# Mutating a nanobody against a cupin domain

The target is a cupin type-2 domain-containing protein from Verrucomicrobiota.

Target sequence: MSFLNLEQLPFVGMSYEFAGEKQGAPFSAYIVTAKPGQGPPLHTHPYVEVAFTLEGCATITVGEETHEVNDGGIVVIPANTPHRFVNTGDATLRQIGIHASPRFIQTNLA

Starting nanobody, numbered sequentially along the chain: QLQLQESGPGLVKPSETLSLTCTVSGGSVSSSLVEWGWIRQPPGKGLEWIGHILGGKYPTYNPSLENRVTISVDTSKNQFSLKLSSVTAADTAVYYCARSDLTKKLTYHRGQGTLVTVSS

Backbone model:
């Protein structure tokens, strides 16, 4: 059993990175702390991702659908499905993206 | 109607700053739900996203490049630009400017691309 603090994880771009392979877990997670206007490019993963919006407002695209998601929103992103989010609110977006893989694998679509 | 045209020097010396401009027609660089970005393709490699700017105000950069890259907007000329500092031969690539609209599915428009070679 291991005890970690968020600040011990690498912070890259707009997220703390929990890499499951380094922690003995079968999944990985991005713990998103995005400023207004921040977001990744459109991308895919070869595994499912589930995004939990805990604070703030995001515009989230999954496949051909785009929706505004607020705190409490849950988005399931199937494998190989183009997706992205952007903090379109005025405050910090806090979100947890759980990746069903011990390694992060990402293909940016441009 | 939408056109994106890259411009800038095709040759840059090592340690200098690579600077490119994208001129936009058929759209506004300050449209609030549109991202304007830069992508590159090094010889024999896949596409690498450099960064983008949302609504002319909010940049997001590829973490591997963020300490060397700046994307900015000139609304009076309807242009956006890329500056990549401290270049090396690894930065030789075809550079593309690009547009993405957050309200539309997978509509990613790219310019024609411009080769930038980093050489002594």
């Amino acid at each position: 059993m291991s005890f970690l603090n968020l600040e011990q994880l690498p912070f890259v771009g707009m997220s703390y990175e929990f890499a499951g392979e380094k922690q003995g877990a079968p999944f990985s997670a991005y713990i998103v702390t995005a400023k207004p206007g921040q977001g990744p490019p459109l991308h895919t993963h070869p595994y499912v991702e589930v995004a939990f919006t805990l604070e703030g407002c995001a515009t989230i695209t999954v496949g051909e659908e785009t929706h505004e998601v607020n705190d409490g929103g849950i988005v399931v992103i199937p494998a190989n499905t183009p997706h992205r989010f952007v903090n379109t609110g005025d405050a910090t977006l806090r979100q947890i993206g759980i990746h069903a893989s011990p390694r992060f694998i990402q293909t940016n679509l441009a | 109607q939408l056109q994106l045209q890259e411009s800038g020097p095709g040759l840059v010396k090592p340690s200098e700053t690579l600077s490119l401009t994208c001129t936009v027609s058929g759209g506004s660089v300050s449209s609030s739900l549109v991202e304007w970005g830069w992508i590159r393709q090094p010889p024999g490699k896949g596409l690498e996203w450099i960064g983008h700017i949302l609504g002319g105000k909010y940049p997001t950069y590829n973490p591997s490049l963020e300490n060397r890259v700046t994307i900015s907007v000139d609304t009076s000329k309807n242009q956006f630009s890329l500056k990549l500092s401290s270049v090396t031969a690894a930065d030789t690539a075809v550079y593309y400017c690009a547009r993405s609209d957050l309200t539309k599915k997978l509509t990613y428009h790219r310019g024609q691309g411009t080769l930038v070679t980093v050489s002594s």

Every structure and effect on binding here comes from computation, not experiment.

## 1. Position 105

Is there any binding penalty from changing the binder's lysine 105 to arginine? Yes, a penalty is predicted, and the starting design remains the current lead. Lys105, in CDR3, rests against the target's Glu64 and forms a salt bridge with it. Arginine keeps the positive charge, but this candidate cannot be placed reliably on the target, so the cause is unclear.

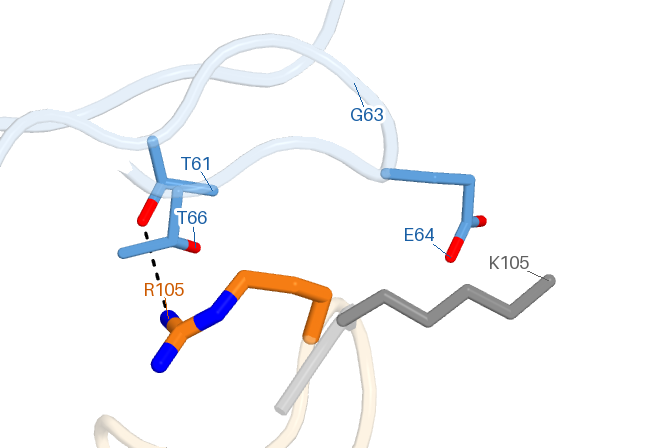
Lysine 105 (gray) to arginine (orange), with target Thr61, Gly63, Glu64 and Thr66 in blue. Each close-up shows one of several predicted models, with close polar atoms joined by dashes; the text counts only contacts that most of the models share.

## 2. Position 31

What is the predicted effect of serine 31 to glycine on binding? Positive, and this candidate becomes the current lead. Neither residue keeps a steady contact with the target, and the binder's Lys105 loses both its packing and its salt bridge with target Glu64. The contacts do not explain the gain, though glycine may let CDR1 bend more freely.

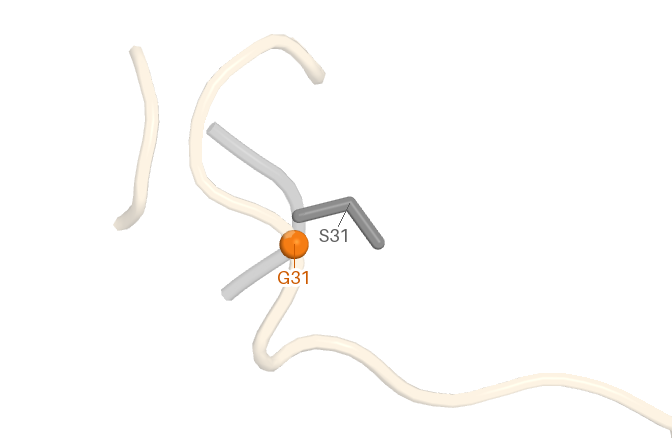
Serine 31 to glycine, with no target residue near enough to draw.

## 3. Position 60

If we change threonine 60 to leucine, does the binder hold on any differently? Yes, its predicted hold is far weaker, so threonine stays. In CDR2, Thr60 hydrogen-bonds to the backbone of target Gly39. Leucine is bulkier and has no hydroxyl, and either difference might explain why no dependable binding arrangement emerges.

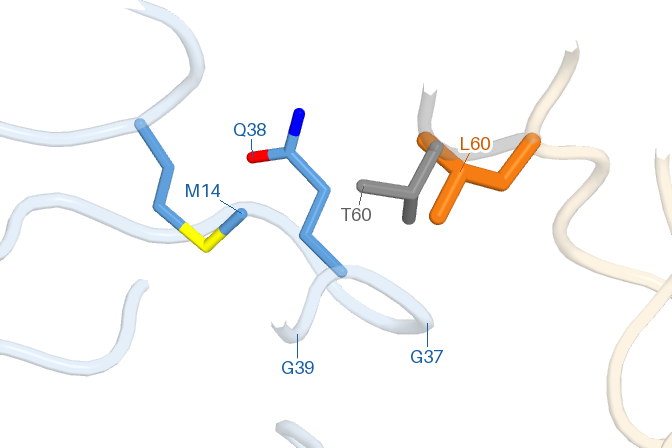
Threonine 60 to leucine, beside target Met14, Gly37, Gln38 and Gly39.

## 4. Position 102

Does leucine 102 to threonine carry a binding penalty? Yes, a large one is predicted, and the mutation is dropped. Leu102 in CDR3 lies against target Val86, a natural hydrophobic pairing. With threonine the binder's placement becomes uncertain, perhaps because a shorter, polar side chain covers that valine poorly.

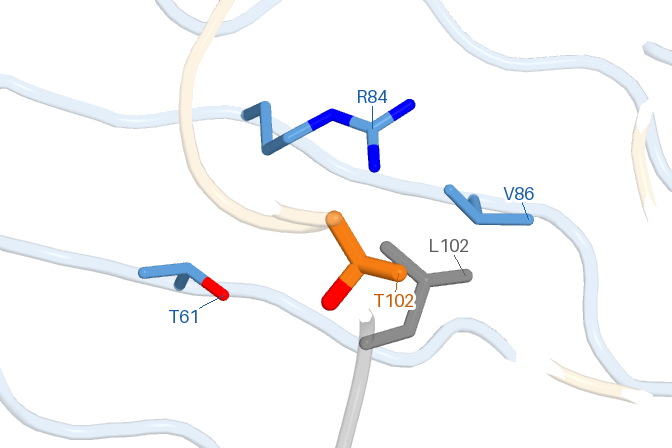
Leucine 102 to threonine, overlaid on the earlier design's pose, with target Thr61, Arg84 and Val86.

## 5. Position 35

What does glutamate 35 to arginine do to binding? The computed effect is strongly negative, and the current lead stands. Glu35 in CDR1 forms a salt bridge with target Arg84. The candidate has no trustworthy pose to inspect, but reversing the charge would plausibly turn that attraction into repulsion.

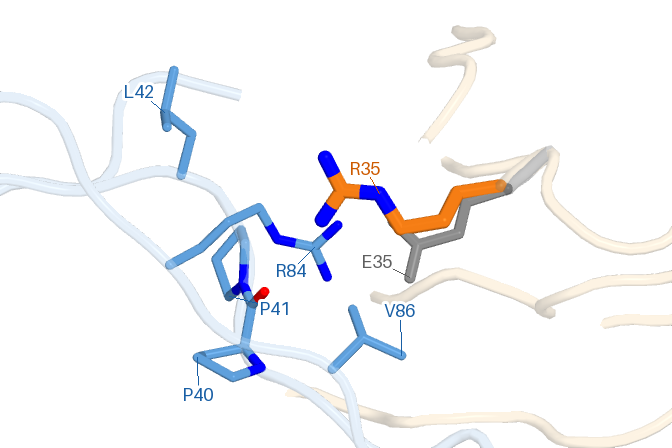
Glutamate 35 to arginine, overlaid on the earlier design's pose, near target Pro40, Pro41, Arg84 and Val86.

## 6. Position 35

Does the hold change if we take glutamate 35 to leucine? Yes, the binder is predicted to hold on better, making this the current lead. Leu35 only grazes target Arg84, which now hydrogen-bonds with the binder's Ser100. The salt bridge is evidently dispensable, and a nonpolar side chain may suit a spot so near target Val86.

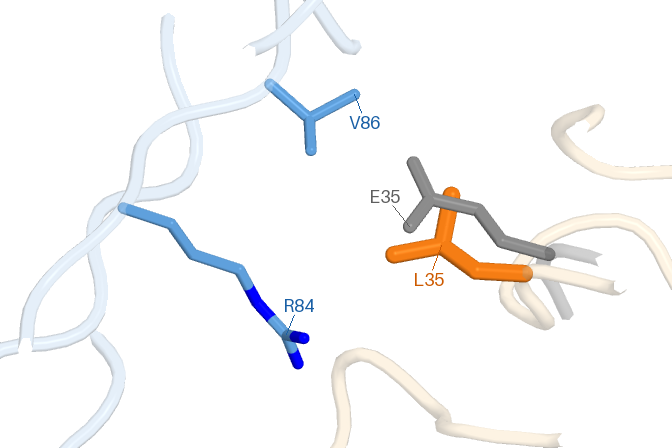
Glutamate 35 to leucine, with target Arg84 and Val86.

## 7. Position 58

Any binding penalty from tyrosine 58 to asparagine? None; the prediction is a bonus, and the mutation is kept. Tyr58 in CDR2 lies against target Pro36 and Gly37. Asn58 instead leans on target Lys35 and hydrogen-bonds to the backbone of Pro36 through both its own backbone and its side chain.

Elsewhere, binder Leu33 and Leu54 reach target Thr88, and binder Leu35 meets target Val86. The smaller residue seems to let the surfaces settle closer together.

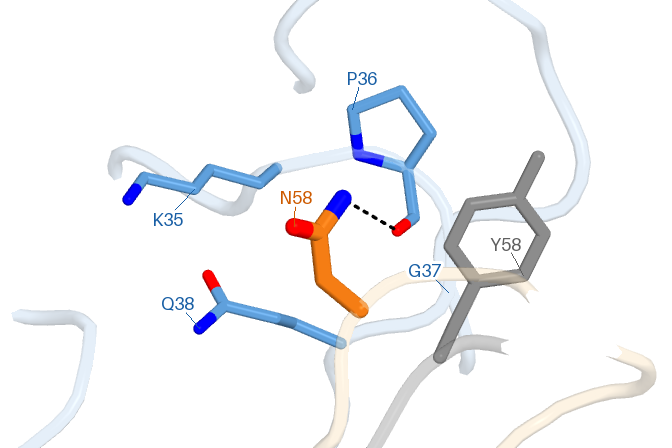
Tyrosine 58 to asparagine, along target Lys35, Pro36, Gly37 and Gln38.

## 8. Position 58

How does asparagine 58 to serine affect predicted binding? Neutrally, so asparagine stays. Serine retains the contact with target Lys35 and the bond between backbones at Pro36, but loses the side-chain bond. It also touches target Gln38, which gains a hydrogen bond with the backbone of binder Pro59, possibly making up the difference.

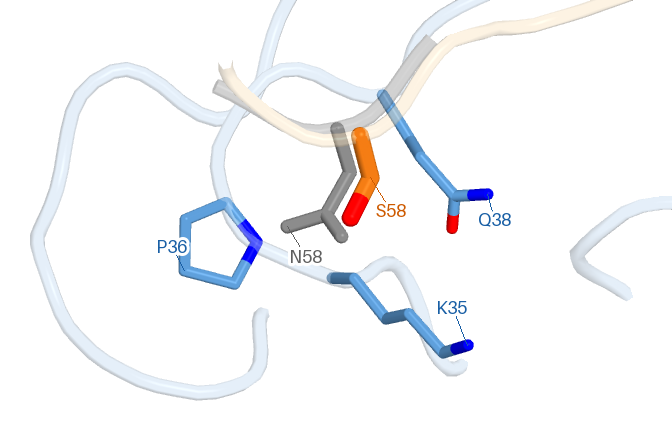
Asparagine 58 to serine, with target Lys35, Pro36 and Gln38.

## 9. Positions 55 and 100

If we combine glycine 55 to serine with serine 100 to tryptophan, is the hold any different? Yes, the modelled hold improves, and both mutations join the current lead. Position 55 in CDR2 has no lasting target contact before or after. In CDR3, Trp100 gives up serine's hydrogen bond to target Arg84 and merely brushes it.

Meanwhile, binder Leu102 gains packing against that arginine and a backbone hydrogen bond to target Thr66, and binder Leu106 meets target Pro82. CDR3 may be better seated, but neither mutation can be credited alone.

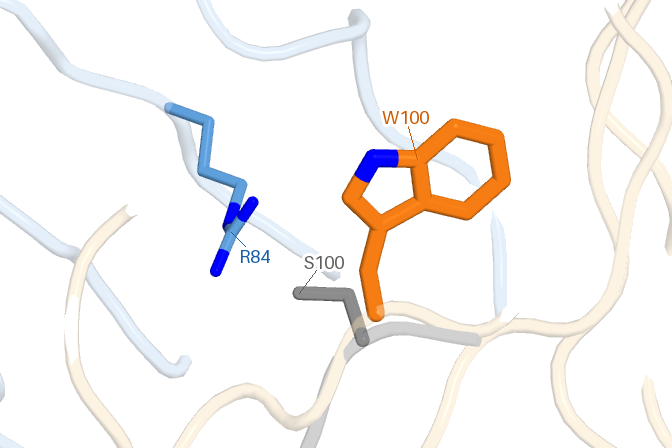
Serine 100 to tryptophan, beside target Arg84.

## 10. Positions 54 and 60

Is there a cost to pairing leucine 54 to serine with threonine 60 to leucine? Yes, a heavy one in predicted binding, and neither is kept. Ser54 still touches target Gly37 but lets go of Thr88. Leu60 contacts target Gly13, Met14 and Gly39, without threonine's hydrogen bond.

Binder Lys105 picks up target Thr61, but binder Leu33, Leu35 and Lys57 part from target Thr88, Val86 and Pro36, respectively. Leu60 is a suspect, given candidate 3, though Ser54 may share the blame.

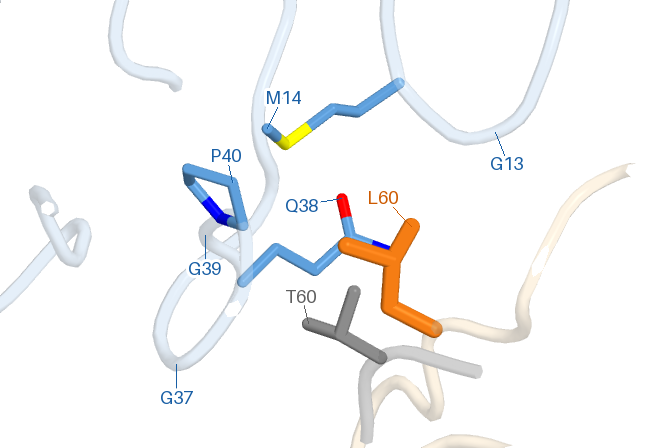
Threonine 60 to leucine, among target Gly13, Met14 and Gly37 through Pro40.

## 11. Position 52

What is the computed effect of histidine 52 to tyrosine on binding? Negative, so histidine remains. His52 in CDR2 hydrogen-bonds to the backbone of target Gly39. Tyrosine does too, and also bonds to the backbone of Pro40 and rests on Pro41. Binder Lys57 gains a bond to the backbone of target Gly89, while binder Thr60 loses its packing against Gly39. The larger ring may disturb the local fit, but the contacts offer no clear explanation.

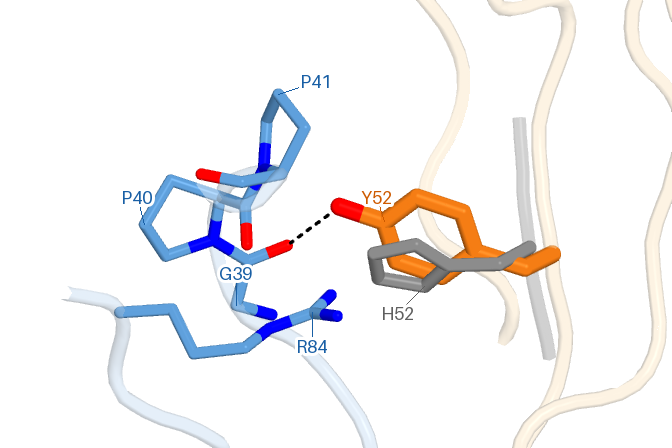
Histidine 52 to tyrosine, with target Gly39, Pro40, Pro41 and Arg84.

## 12. Position 35

Would leucine 35 to phenylalanine alter the binder's hold? Not really; the prediction is much as before, and leucine stays. Both side chains lie against target Val86. Binder His52 and Asn58 gain contact with target Pro41 and Gln38, while binder Leu33 and Lys57 lose target Thr88 and Pro36, and binder Leu102 loses its bond to target Thr66. The position appears to accept either hydrophobic shape.

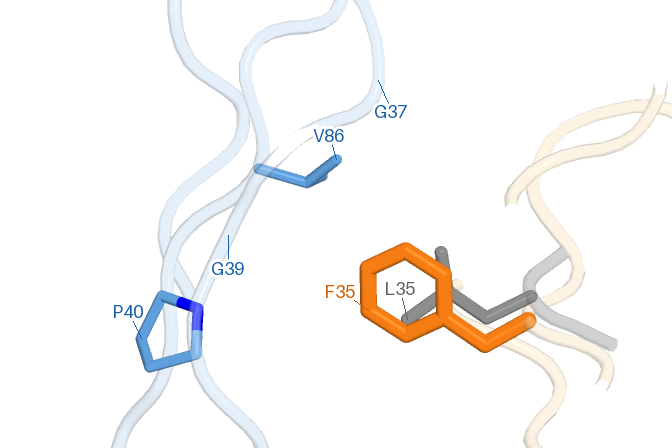
Leucine 35 to phenylalanine, near target Gly37, Gly39, Pro40 and Val86.

## 13. Position 58

Any binding penalty from asparagine 58 to leucine? Yes, one is predicted, and the current lead is unchanged. Leucine preserves the contact with target Lys35 and the backbone pairing with Pro36, but its side chain cannot hydrogen-bond. Serine also lacks the side-chain bond to Pro36 and pays nothing for it, so small size and polarity probably matter more than that particular bond.

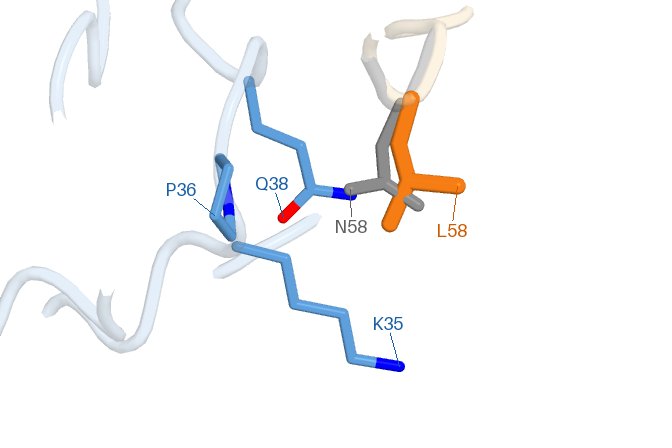
Asparagine 58 to leucine, with target Lys35, Pro36 and Gln38.

## 14. Position 58

What is the effect of returning asparagine 58 to tyrosine? Sharply negative for predicted binding, so asparagine stays. Tyrosine rests on target Pro36, with neither the hydrogen bonds to it nor the Lys35 contact.

Binder His52 shifts its bond from target Gly39 to Gly37, binder Thr60 gains contacts with target Gly37 and Gln38, and binder Lys57 lifts off target Pro36 and Gly37. The bulky ring seems to push CDR2 out of alignment with this loop.

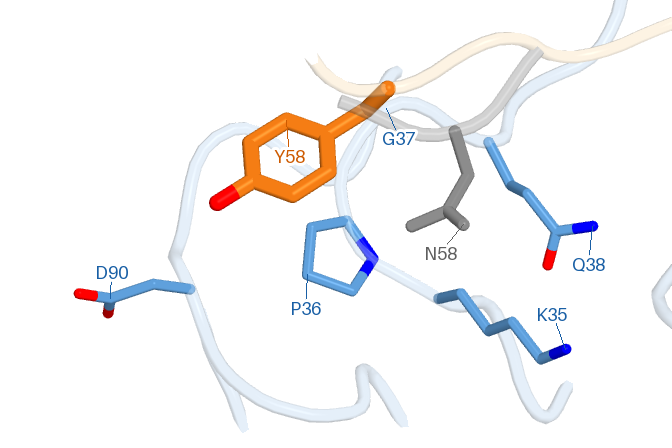
Asparagine 58 to tyrosine, beside target Lys35 through Gln38 and Asp90.

## 15. Position 107

If we change threonine 107 to serine, does the binder hold on differently? Not appreciably, according to the prediction, and threonine is retained. Neither residue at this CDR3 position engages the target consistently, which may be why removing a methyl group matters so little.

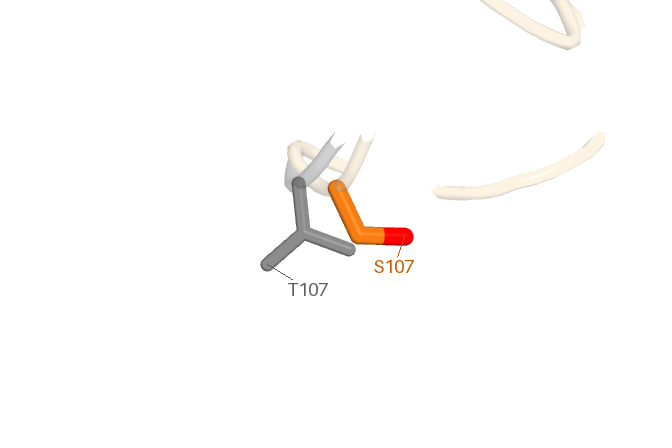
Threonine 107 to serine, with no target residue close enough to show.

## 16. Positions 57 and 102

Do lysine 57 to histidine and leucine 102 to valine together bring a penalty? Yes, predicted binding weakens, and both are set aside. In CDR2, His57 still lies against target Pro36 and Gly37 but lacks lysine's salt bridge to Asp90. Val102 keeps target Val86 and adds Thr59, while losing the Arg84 packing and the Thr66 bond.

The backbones of binder Asp101 and Lys104 now bond to target Arg84, but binder Leu106 leaves target Leu42 and Pro82. Lost charge pairing or lost hydrophobic cover could be responsible; this candidate cannot separate them.

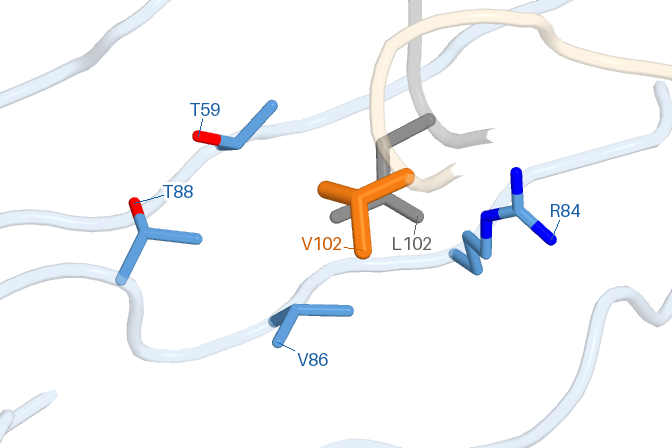
Leucine 102 to valine, with target Thr59, Arg84, Val86 and Thr88.

## 17. Position 33

What word describes the predicted effect of leucine 33 to arginine on binding? Neutral, and leucine stays. This CDR1 position trades packing against target Thr88 for a hydrogen bond to Thr59 and a salt bridge with Glu68, while binder Leu102 loses its bond to target Thr66. The new polar contacts may simply repay what is lost.

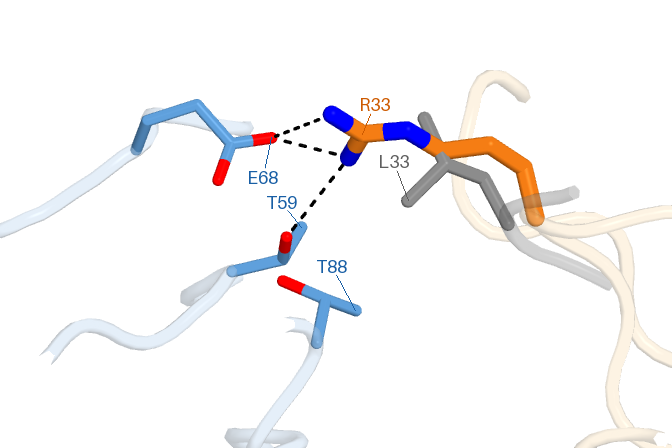
Leucine 33 to arginine, with target Thr59, Glu68 and Thr88.

## 18. Position 108

Does tyrosine 108 to phenylalanine change the hold? Yes, the binder is predicted to lose some grip, so tyrosine remains. Either ring at this CDR3 position sits against target Ala110. Binder Asn58 gains contact with target Gln38, and the bond between binder Leu102 and target Thr66 disappears. Candidates 12 and 17 lose that bond without penalty, so the hydroxyl's value is unexplained.

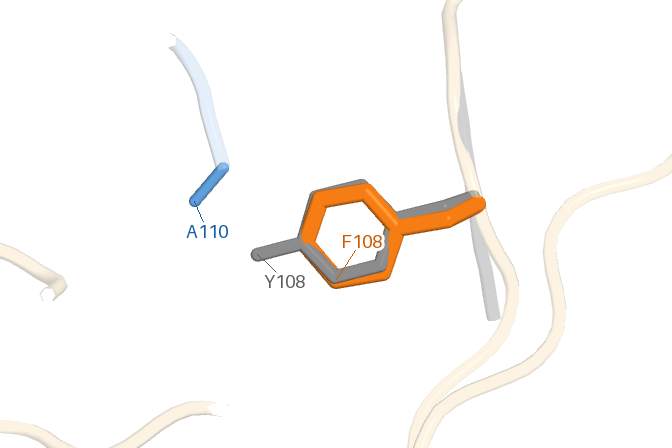
Tyrosine 108 to phenylalanine, beside target Ala110.

## 19. Position 60

Is there any binding penalty from threonine 60 to glutamine? Yes, a large predicted one, and threonine stays. Glutamine preserves both the packing and the hydrogen bond at target Gly39, and extends to Met14 and Gln38. The bond alone is therefore not enough. Since leucine also fares badly, this site probably needs threonine's compact shape.

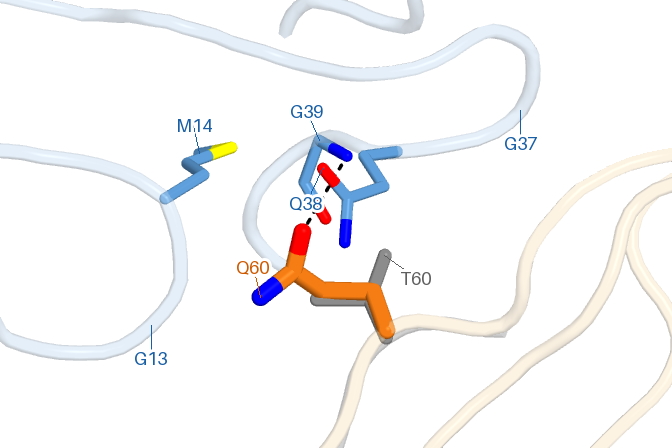
Threonine 60 to glutamine, among target Gly13, Met14, Gly37, Gln38 and Gly39.

## What this target wants from a binder

Candidate 9 is the best design overall, with far better predicted binding than the start. It carries serine 31 to glycine, glutamate 35 to leucine, glycine 55 to serine, tyrosine 58 to asparagine and serine 100 to tryptophan.

Final sequence: QLQLQESGPGLVKPSETLSLTCTVSGGSVSGSLVLWGWIRQPPGKGLEWIGHILSGKNPTYNPSLENRVTISVDTSKNQFSLKLSSVTAADTAVYYCARWDLTKKLTYHRGQGTLVTVSS

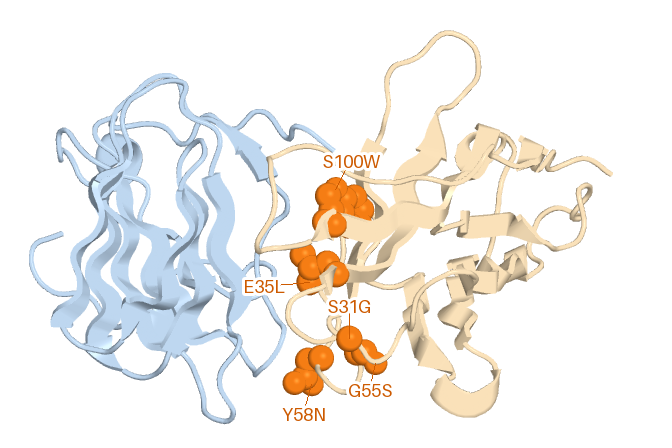
The final complex, with the target pale blue, the binder pale orange and side chains that differ from the start as orange spheres.

The predictions favor a CDR2 that fits closely along the target loop from Lys35 to Gly39 and hydrogen-bonds to its backbone. On the binder, that means histidine at 52, threonine at 60 and a small polar residue, asparagine or serine, at 58. Binder Lys57 adds a salt bridge to target Asp90, though its separate value is untested.

Beside that loop, they favor hydrophobic cover. Leucine or phenylalanine at binder position 35 and leucine at 102 meet target Val86. Binder Leu33 and Leu54 cover target Thr88, although arginine serves about as well at 33. Binder Leu106 lies against target Leu42, Gly63 and Pro82, and tyrosine is preferred at 108, against target Ala110. The framework's Trp49 and Pro63 touch target Pro41 and Val12.

The predictions argue against longer side chains at binder position 60, leucine or tyrosine at 58, tyrosine at 52, threonine at 102, and arginine at 35 or, in the starting design, at 105. They appear to reward side chains that let both surfaces settle together, even at the price of a salt bridge.